Biochemist: This site poses a mixed chemical problem: its helices carry a run of glutamates right beside hydrophobic and aromatic side chains, and an antibody has to accommodate both. The target is an Smr domain-containing protein from Chloroflexota.

Target sequence: MLIESELDLHRLTVDEAIEELELYLYEAFKRRLSLVRINHGKGTGALRQAVHRELRRNSMVKSFRPGGYGEGGVGVTIVEISDK

Starting antibody Fv: VH: DVQLQESGPSLVKPSQTLSLTCSVTGDSVTRFWWSWIRKFPGNRLEYMGYVRSDGSAYYNPSLKSRISITRDTSKNQYYLDLNSVTTEDTATYYCANFLGRYWGQGTLVTVSA VL: DIVLTQSPATLSVTPGNSVSLSCRASQSVSFFLHWYQQKSHESPRLLIKYASTLASGIPSRFSGSGSGTDFTLSINSVETEDFGMYFCQQNYEDPPTFGGGTKLEIK

Structural biologist: The structures are computed, so every effect on binding is a prediction, not a measurement. H: and L: mark the antibody's heavy and light chains, each numbered sequentially, and unprefixed residues belong to the target.

Biochemist: H:Asp27, in CDR-H1, sits near Glu16. Does H:D27S do anything to binding at all?

Structural biologist: Yes, it is predicted to strengthen it. Serine hydrogen-bonds to Glu16, and H:Phe32 now touches that glutamate too. Removing the repulsion between two carboxylates probably helps. This becomes the current lead.

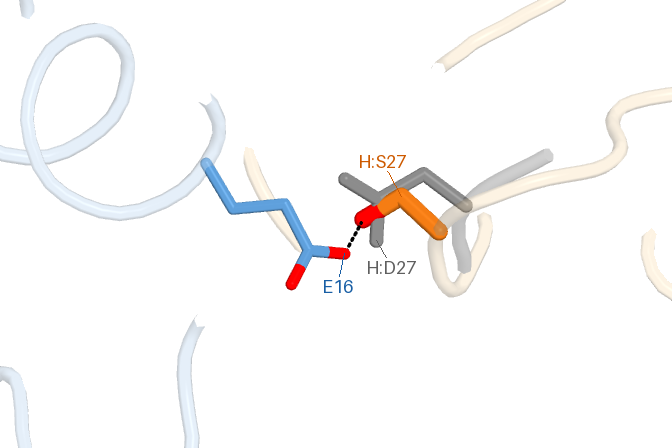
H:D27S beside Glu16, with the old side chain gray, the new one orange and target residues blue. The close-ups each come from a single predicted structure, whose polar contacts are dashed; the description keeps to bonds found in a majority of the models.

Biochemist: H:Phe32 lies against Glu16, Glu19 and Glu20. Does H:F32K improve binding?

Structural biologist: No, it is modelled as roughly neutral, so the lead stands. Lysine forms a salt bridge with Glu19, but the ring's packing and the H:Ser27 hydrogen bond go, and H:Tyr102 replaces H:Asn97 in bonding to Glu19. Gains and losses may cancel.

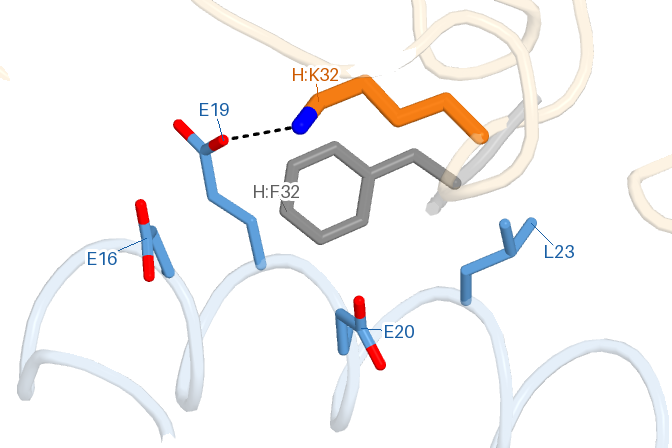
H:F32K with Glu16, Glu19, Glu20 and Leu23.

Biochemist: L:Ser30, in CDR-L1, has no steady contact with the target. In what direction, if any, would L:S30N move binding?

Structural biologist: Upward, in the prediction, and it joins the lead. The longer asparagine only grazes Phe29 and Lys84, which hardly explains the gain.

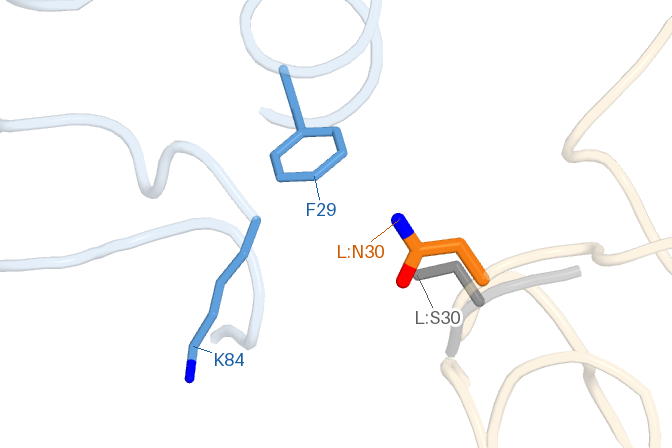
L:S30N with Phe29 and Lys84.

Biochemist: L:Tyr50 rests on Met60, while L:Asn91 packs against Tyr26 and makes a backbone hydrogen bond with it. Rank L:Y50D+L:N91Q against the current lead.

Structural biologist: The lead is predicted to bind more strongly. Aspartate scarcely reaches Ser59 and Met60, and glutamine keeps the hydrogen bond without the packing. Either loss could be responsible.

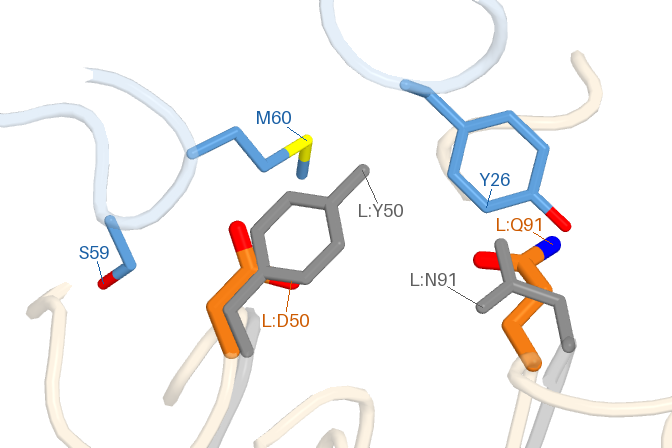
L:Y50D+L:N91Q with Tyr26, Ser59 and Met60.

Biochemist: H:Leu99, in CDR-H3, nestles against Glu22 and Leu23. If I order H:L99F, should I expect better or worse binding?

Structural biologist: Far worse, by the prediction. Phenylalanine keeps both neighbors and adds Tyr26, so lost contacts aren't the explanation. The rigid ring may fit poorly where leucine sits comfortably.

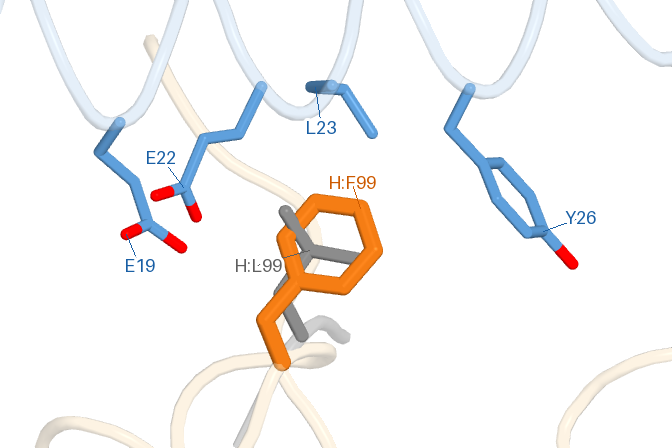
H:L99F with Glu19, Glu22, Leu23 and Tyr26.

Biochemist: L:Phe31 covers Phe29, Ser59 and Met60. Changing it along with that same leucine, does H:L99I+L:F31L affect binding?

Structural biologist: Yes, predicted binding weakens sharply. Isoleucine retains Glu22 and Leu23 and adds Glu19, but L:Leu31 merely brushes Ser59. Losing the ring's hydrophobic cover is a plausible cause, though the mutations aren't separated.

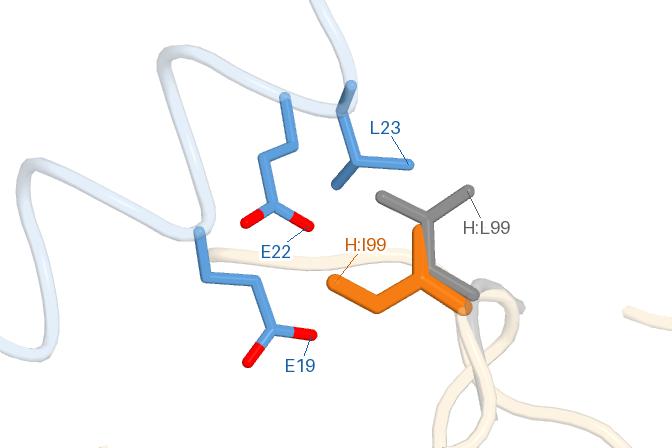
H:L99I with Glu19, Glu22 and Leu23.

Biochemist: H:Ser28 only skims Glu16. With the leucine on Glu22 and Leu23 swapped again, does H:S28R+H:L99I improve binding?

Structural biologist: No, computed binding gets worse. Arginine finds no steady partner despite the nearby acids, and the H:Ser27 hydrogen bond disappears. Isoleucine keeps leucine's neighbors. It appears in both losing pairs, which makes its different branching suspect without proving anything.

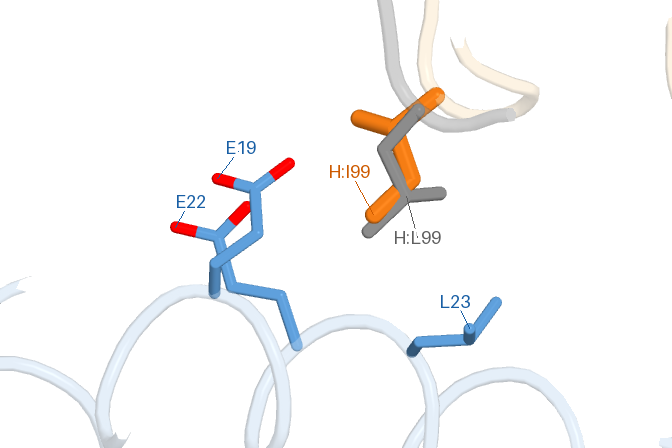
H:L99I with Glu19, Glu22 and Leu23.

Biochemist: Back to H:Phe32, on its three glutamates. Which way would H:F32L move binding?

Structural biologist: The prediction stays put, and so does the lead. Leucine packs against Glu19 and Leu23, H:Arg31 forms a salt bridge with Glu20, and H:Tyr102 bonds to Glu19, while H:Ser27 and H:Asn97 lose their hydrogen bonds. This position apparently doesn't need a ring.

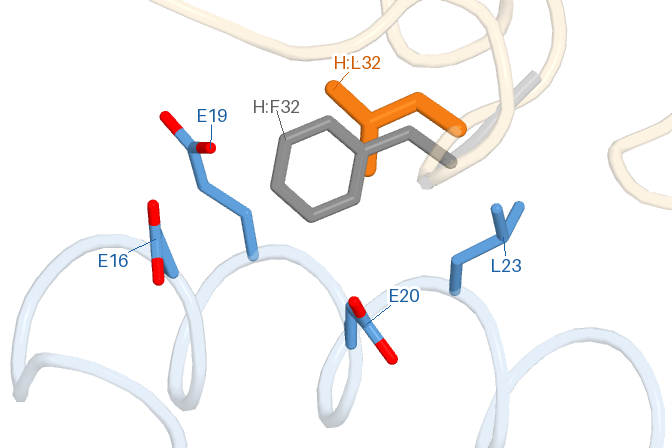
H:F32L with Glu16, Glu19, Glu20 and Leu23.

Biochemist: H:Ser27 hydrogen-bonds to Glu16, and H:Phe98 leans on Tyr26. How does H:S27D+H:F98Y rank against the current lead?

Structural biologist: The lead is predicted to be much stronger. Tyrosine keeps the packing and adds a hydrogen bond to Tyr26, but aspartate puts negative charge back beside Glu16. That repulsion probably contributes, given the first step; the tyrosine's own effect is unknown.

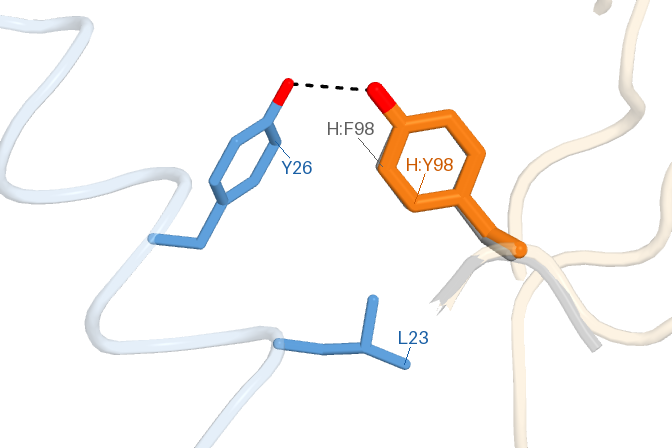
H:F98Y with Leu23 and Tyr26.

Biochemist: L:Phe32 contacts Tyr26, Phe29, Lys30 and Met60, and H:Phe32 still lies on the glutamates. Would ordering H:F32L+L:F32L get me a better or worse binder?

Structural biologist: Better, as modelled, and both mutations enter the lead. H:Leu32 meets Glu19, Glu20 and Leu23, with the same exchange of polar contacts as before. L:Leu32 keeps just Tyr26 and Phe29. Since H:F32L alone is neutral, the gain seems to need L:F32L, by itself or in combination. Perhaps the smaller side chain lets the surfaces settle together.

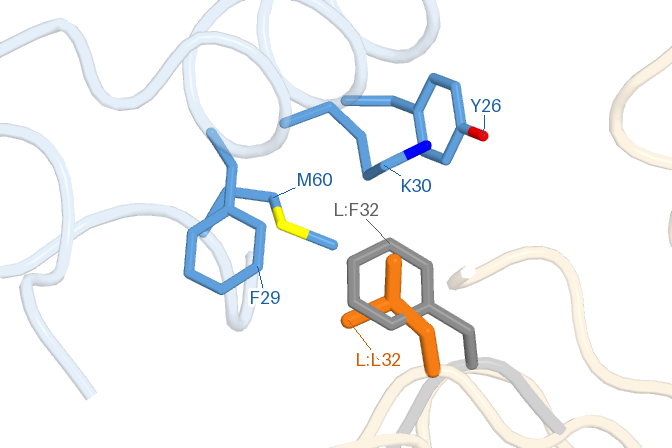
L:F32L with Tyr26, Phe29, Lys30 and Met60.

Biochemist: H:Leu99 still touches Glu22 and Leu23. Does H:L99D change binding at all?

Structural biologist: Yes, it is expected to weaken it. Aspartate gives up the packing and brings like charge close to Glu22, both probably costly. H:Leu32 also loses Glu20 and Leu23.

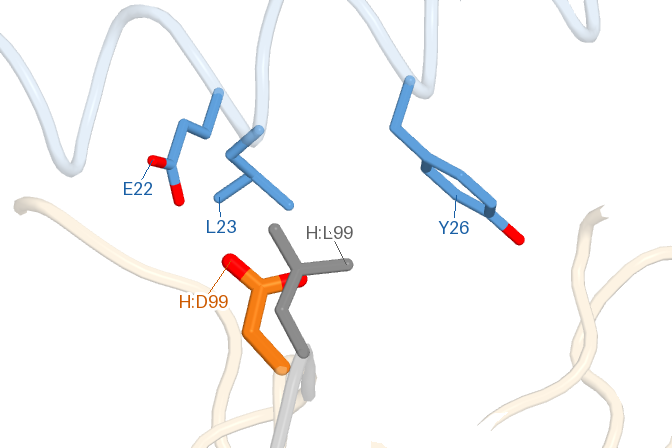
H:L99D with Glu22, Leu23 and Tyr26.

Biochemist: L:Phe31 now spans Phe29, Ser59, Met60 and Lys84, beside L:Leu32 on Tyr26 and Phe29. Does L:F31I+L:L32I improve binding?

Structural biologist: No, predicted binding falls. L:Ile31 holds only Ser59, and L:Ile32 trades Tyr26 for Lys30. As with leucine at L:31, an aliphatic side chain covers less than the ring, though either mutation could explain the drop.

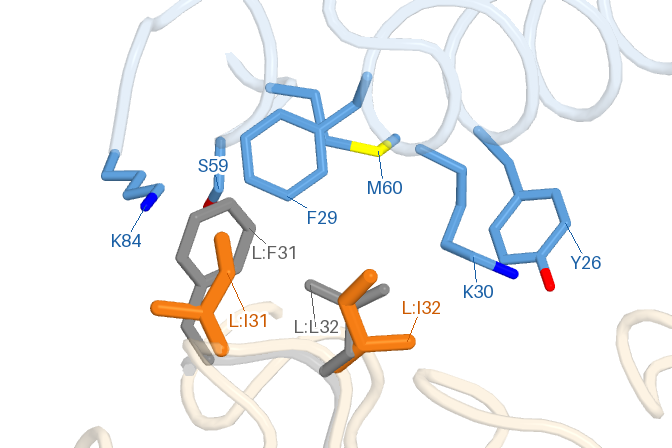
L:F31I+L:L32I with Tyr26, Phe29, Lys30, Ser59, Met60 and Lys84.

Biochemist: Where would H:L99N move binding, with an uncharged amide replacing the leucine on Glu22 and Leu23?

Structural biologist: Downward, in the model. Asparagine makes only glancing contact with Glu19, Glu22 and Leu23, while H:Arg101 takes over Glu19 from H:Tyr102. Avoiding negative charge seems insufficient here without leucine's packing.

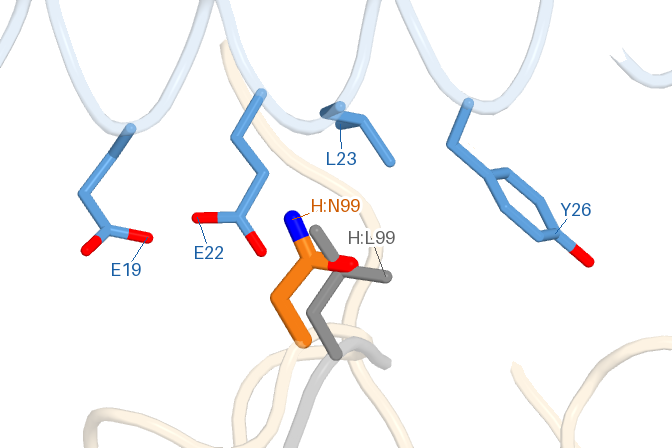
H:L99N with Glu19, Glu22, Leu23 and Tyr26.

Biochemist: L:Tyr50 lies on Ser59 and Met60, and L:Tyr92 makes a backbone hydrogen bond with Lys30. Which binds more strongly, L:Y50K+L:Y92W or the current lead?

Structural biologist: The lead, by prediction. Tryptophan keeps that bond and adds packing against Phe29 and Lys30, but lysine hardly reaches Asn58 and Met60, and L:Leu54 loses its bond to Arg57. Both charged replacements of L:Tyr50 give up packing, which may matter, but neither comes alone.

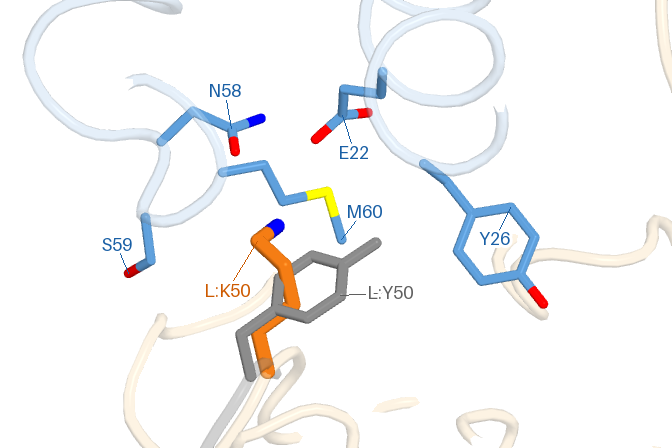
L:Y50K with Glu22, Tyr26, Asn58, Ser59 and Met60.

Biochemist: L:Leu54, in CDR-L2, has that backbone hydrogen bond with Arg57. I'm weighing an order for L:L54D: better or worse?

Structural biologist: Neither; predicted binding is about the same, so the lead is unchanged. The bond persists and no salt bridge forms, suggesting that the side chain matters little.

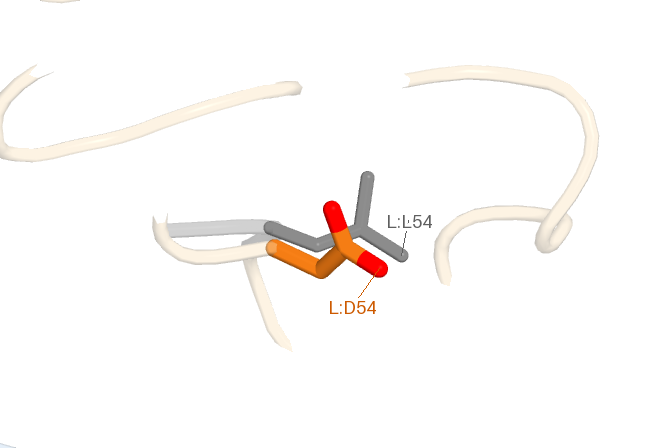
L:L54D, with no target residue close enough to be drawn.

Biochemist: Does H:L99R do anything to binding, putting positive charge where leucine meets Glu22 and Leu23?

Structural biologist: Yes, modelled binding weakens. Arginine keeps those neighbors and forms salt bridges with Glu19 and Glu22, although H:Tyr102 loses its hydrogen bond and L:Tyr50 leaves Ser59. Taken with the other replacements, this suggests that leucine's compact hydrophobic shape matters more than charge pairing.

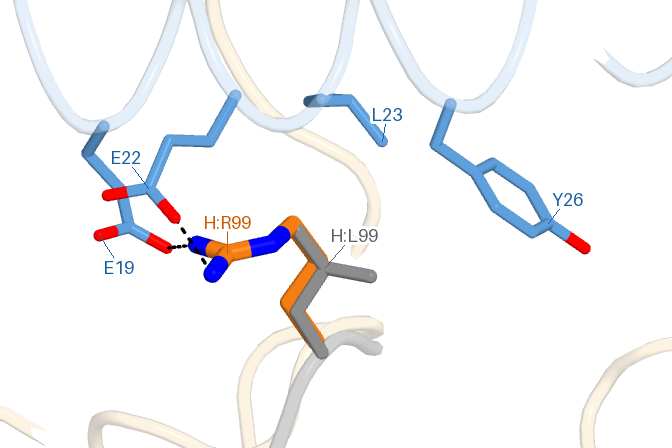
H:L99R with Glu19, Glu22, Leu23 and Tyr26.

Biochemist: So which design comes out best?

Structural biologist: The one carrying H:D27S+H:F32L+L:S30N+L:F32L, predicted to bind far better than the start, with a confidently modelled interface.

Final sequence: VH: DVQLQESGPSLVKPSQTLSLTCSVTGSSVTRLWWSWIRKFPGNRLEYMGYVRSDGSAYYNPSLKSRISITRDTSKNQYYLDLNSVTTEDTATYYCANFLGRYWGQGTLVTVSA VL: DIVLTQSPATLSVTPGNSVSLSCRASQSVNFLLHWYQQKSHESPRLLIKYASTLASGIPSRFSGSGSGTDFTLSINSVETEDFGMYFCQQNYEDPPTFGGGTKLEIK

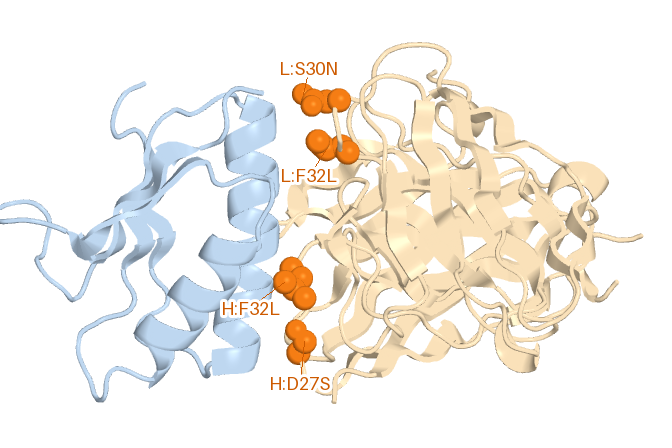
The final complex, with the target pale blue, the binder pale orange and side chains that differ from the start as orange spheres.

Biochemist: What does this target want from a binder?

Structural biologist: The predictions favor well-fitted hydrophobic side chains along the helix: leucine at H:99 against Glu22 and Leu23, and the H:32 and L:32 leucines together. H:Trp33 and H:Phe98 supply rings against Tyr26, though neither is varied alone. Aromatics also seem preferable at L:31 and L:50, over Ser59 and Met60.

Polar contacts surround that core. H:Arg31 pairs with Glu19 and Glu20, H:Tyr102 bonds to Glu19, and L:Lys49 pairs with Glu22. Asparagine is favored at L:30, where it ends up bonding to the Lys84 backbone, and L:54, L:91 and L:92 make backbone hydrogen bonds. Neutral serine suits H:27, probably for lacking charge, since its hydrogen bond doesn't last.

The predictions argue against acids facing Glu16 or Glu22, against a ring or a polar side chain at H:99, and against trading good packing for a salt bridge just because the surface is acidic.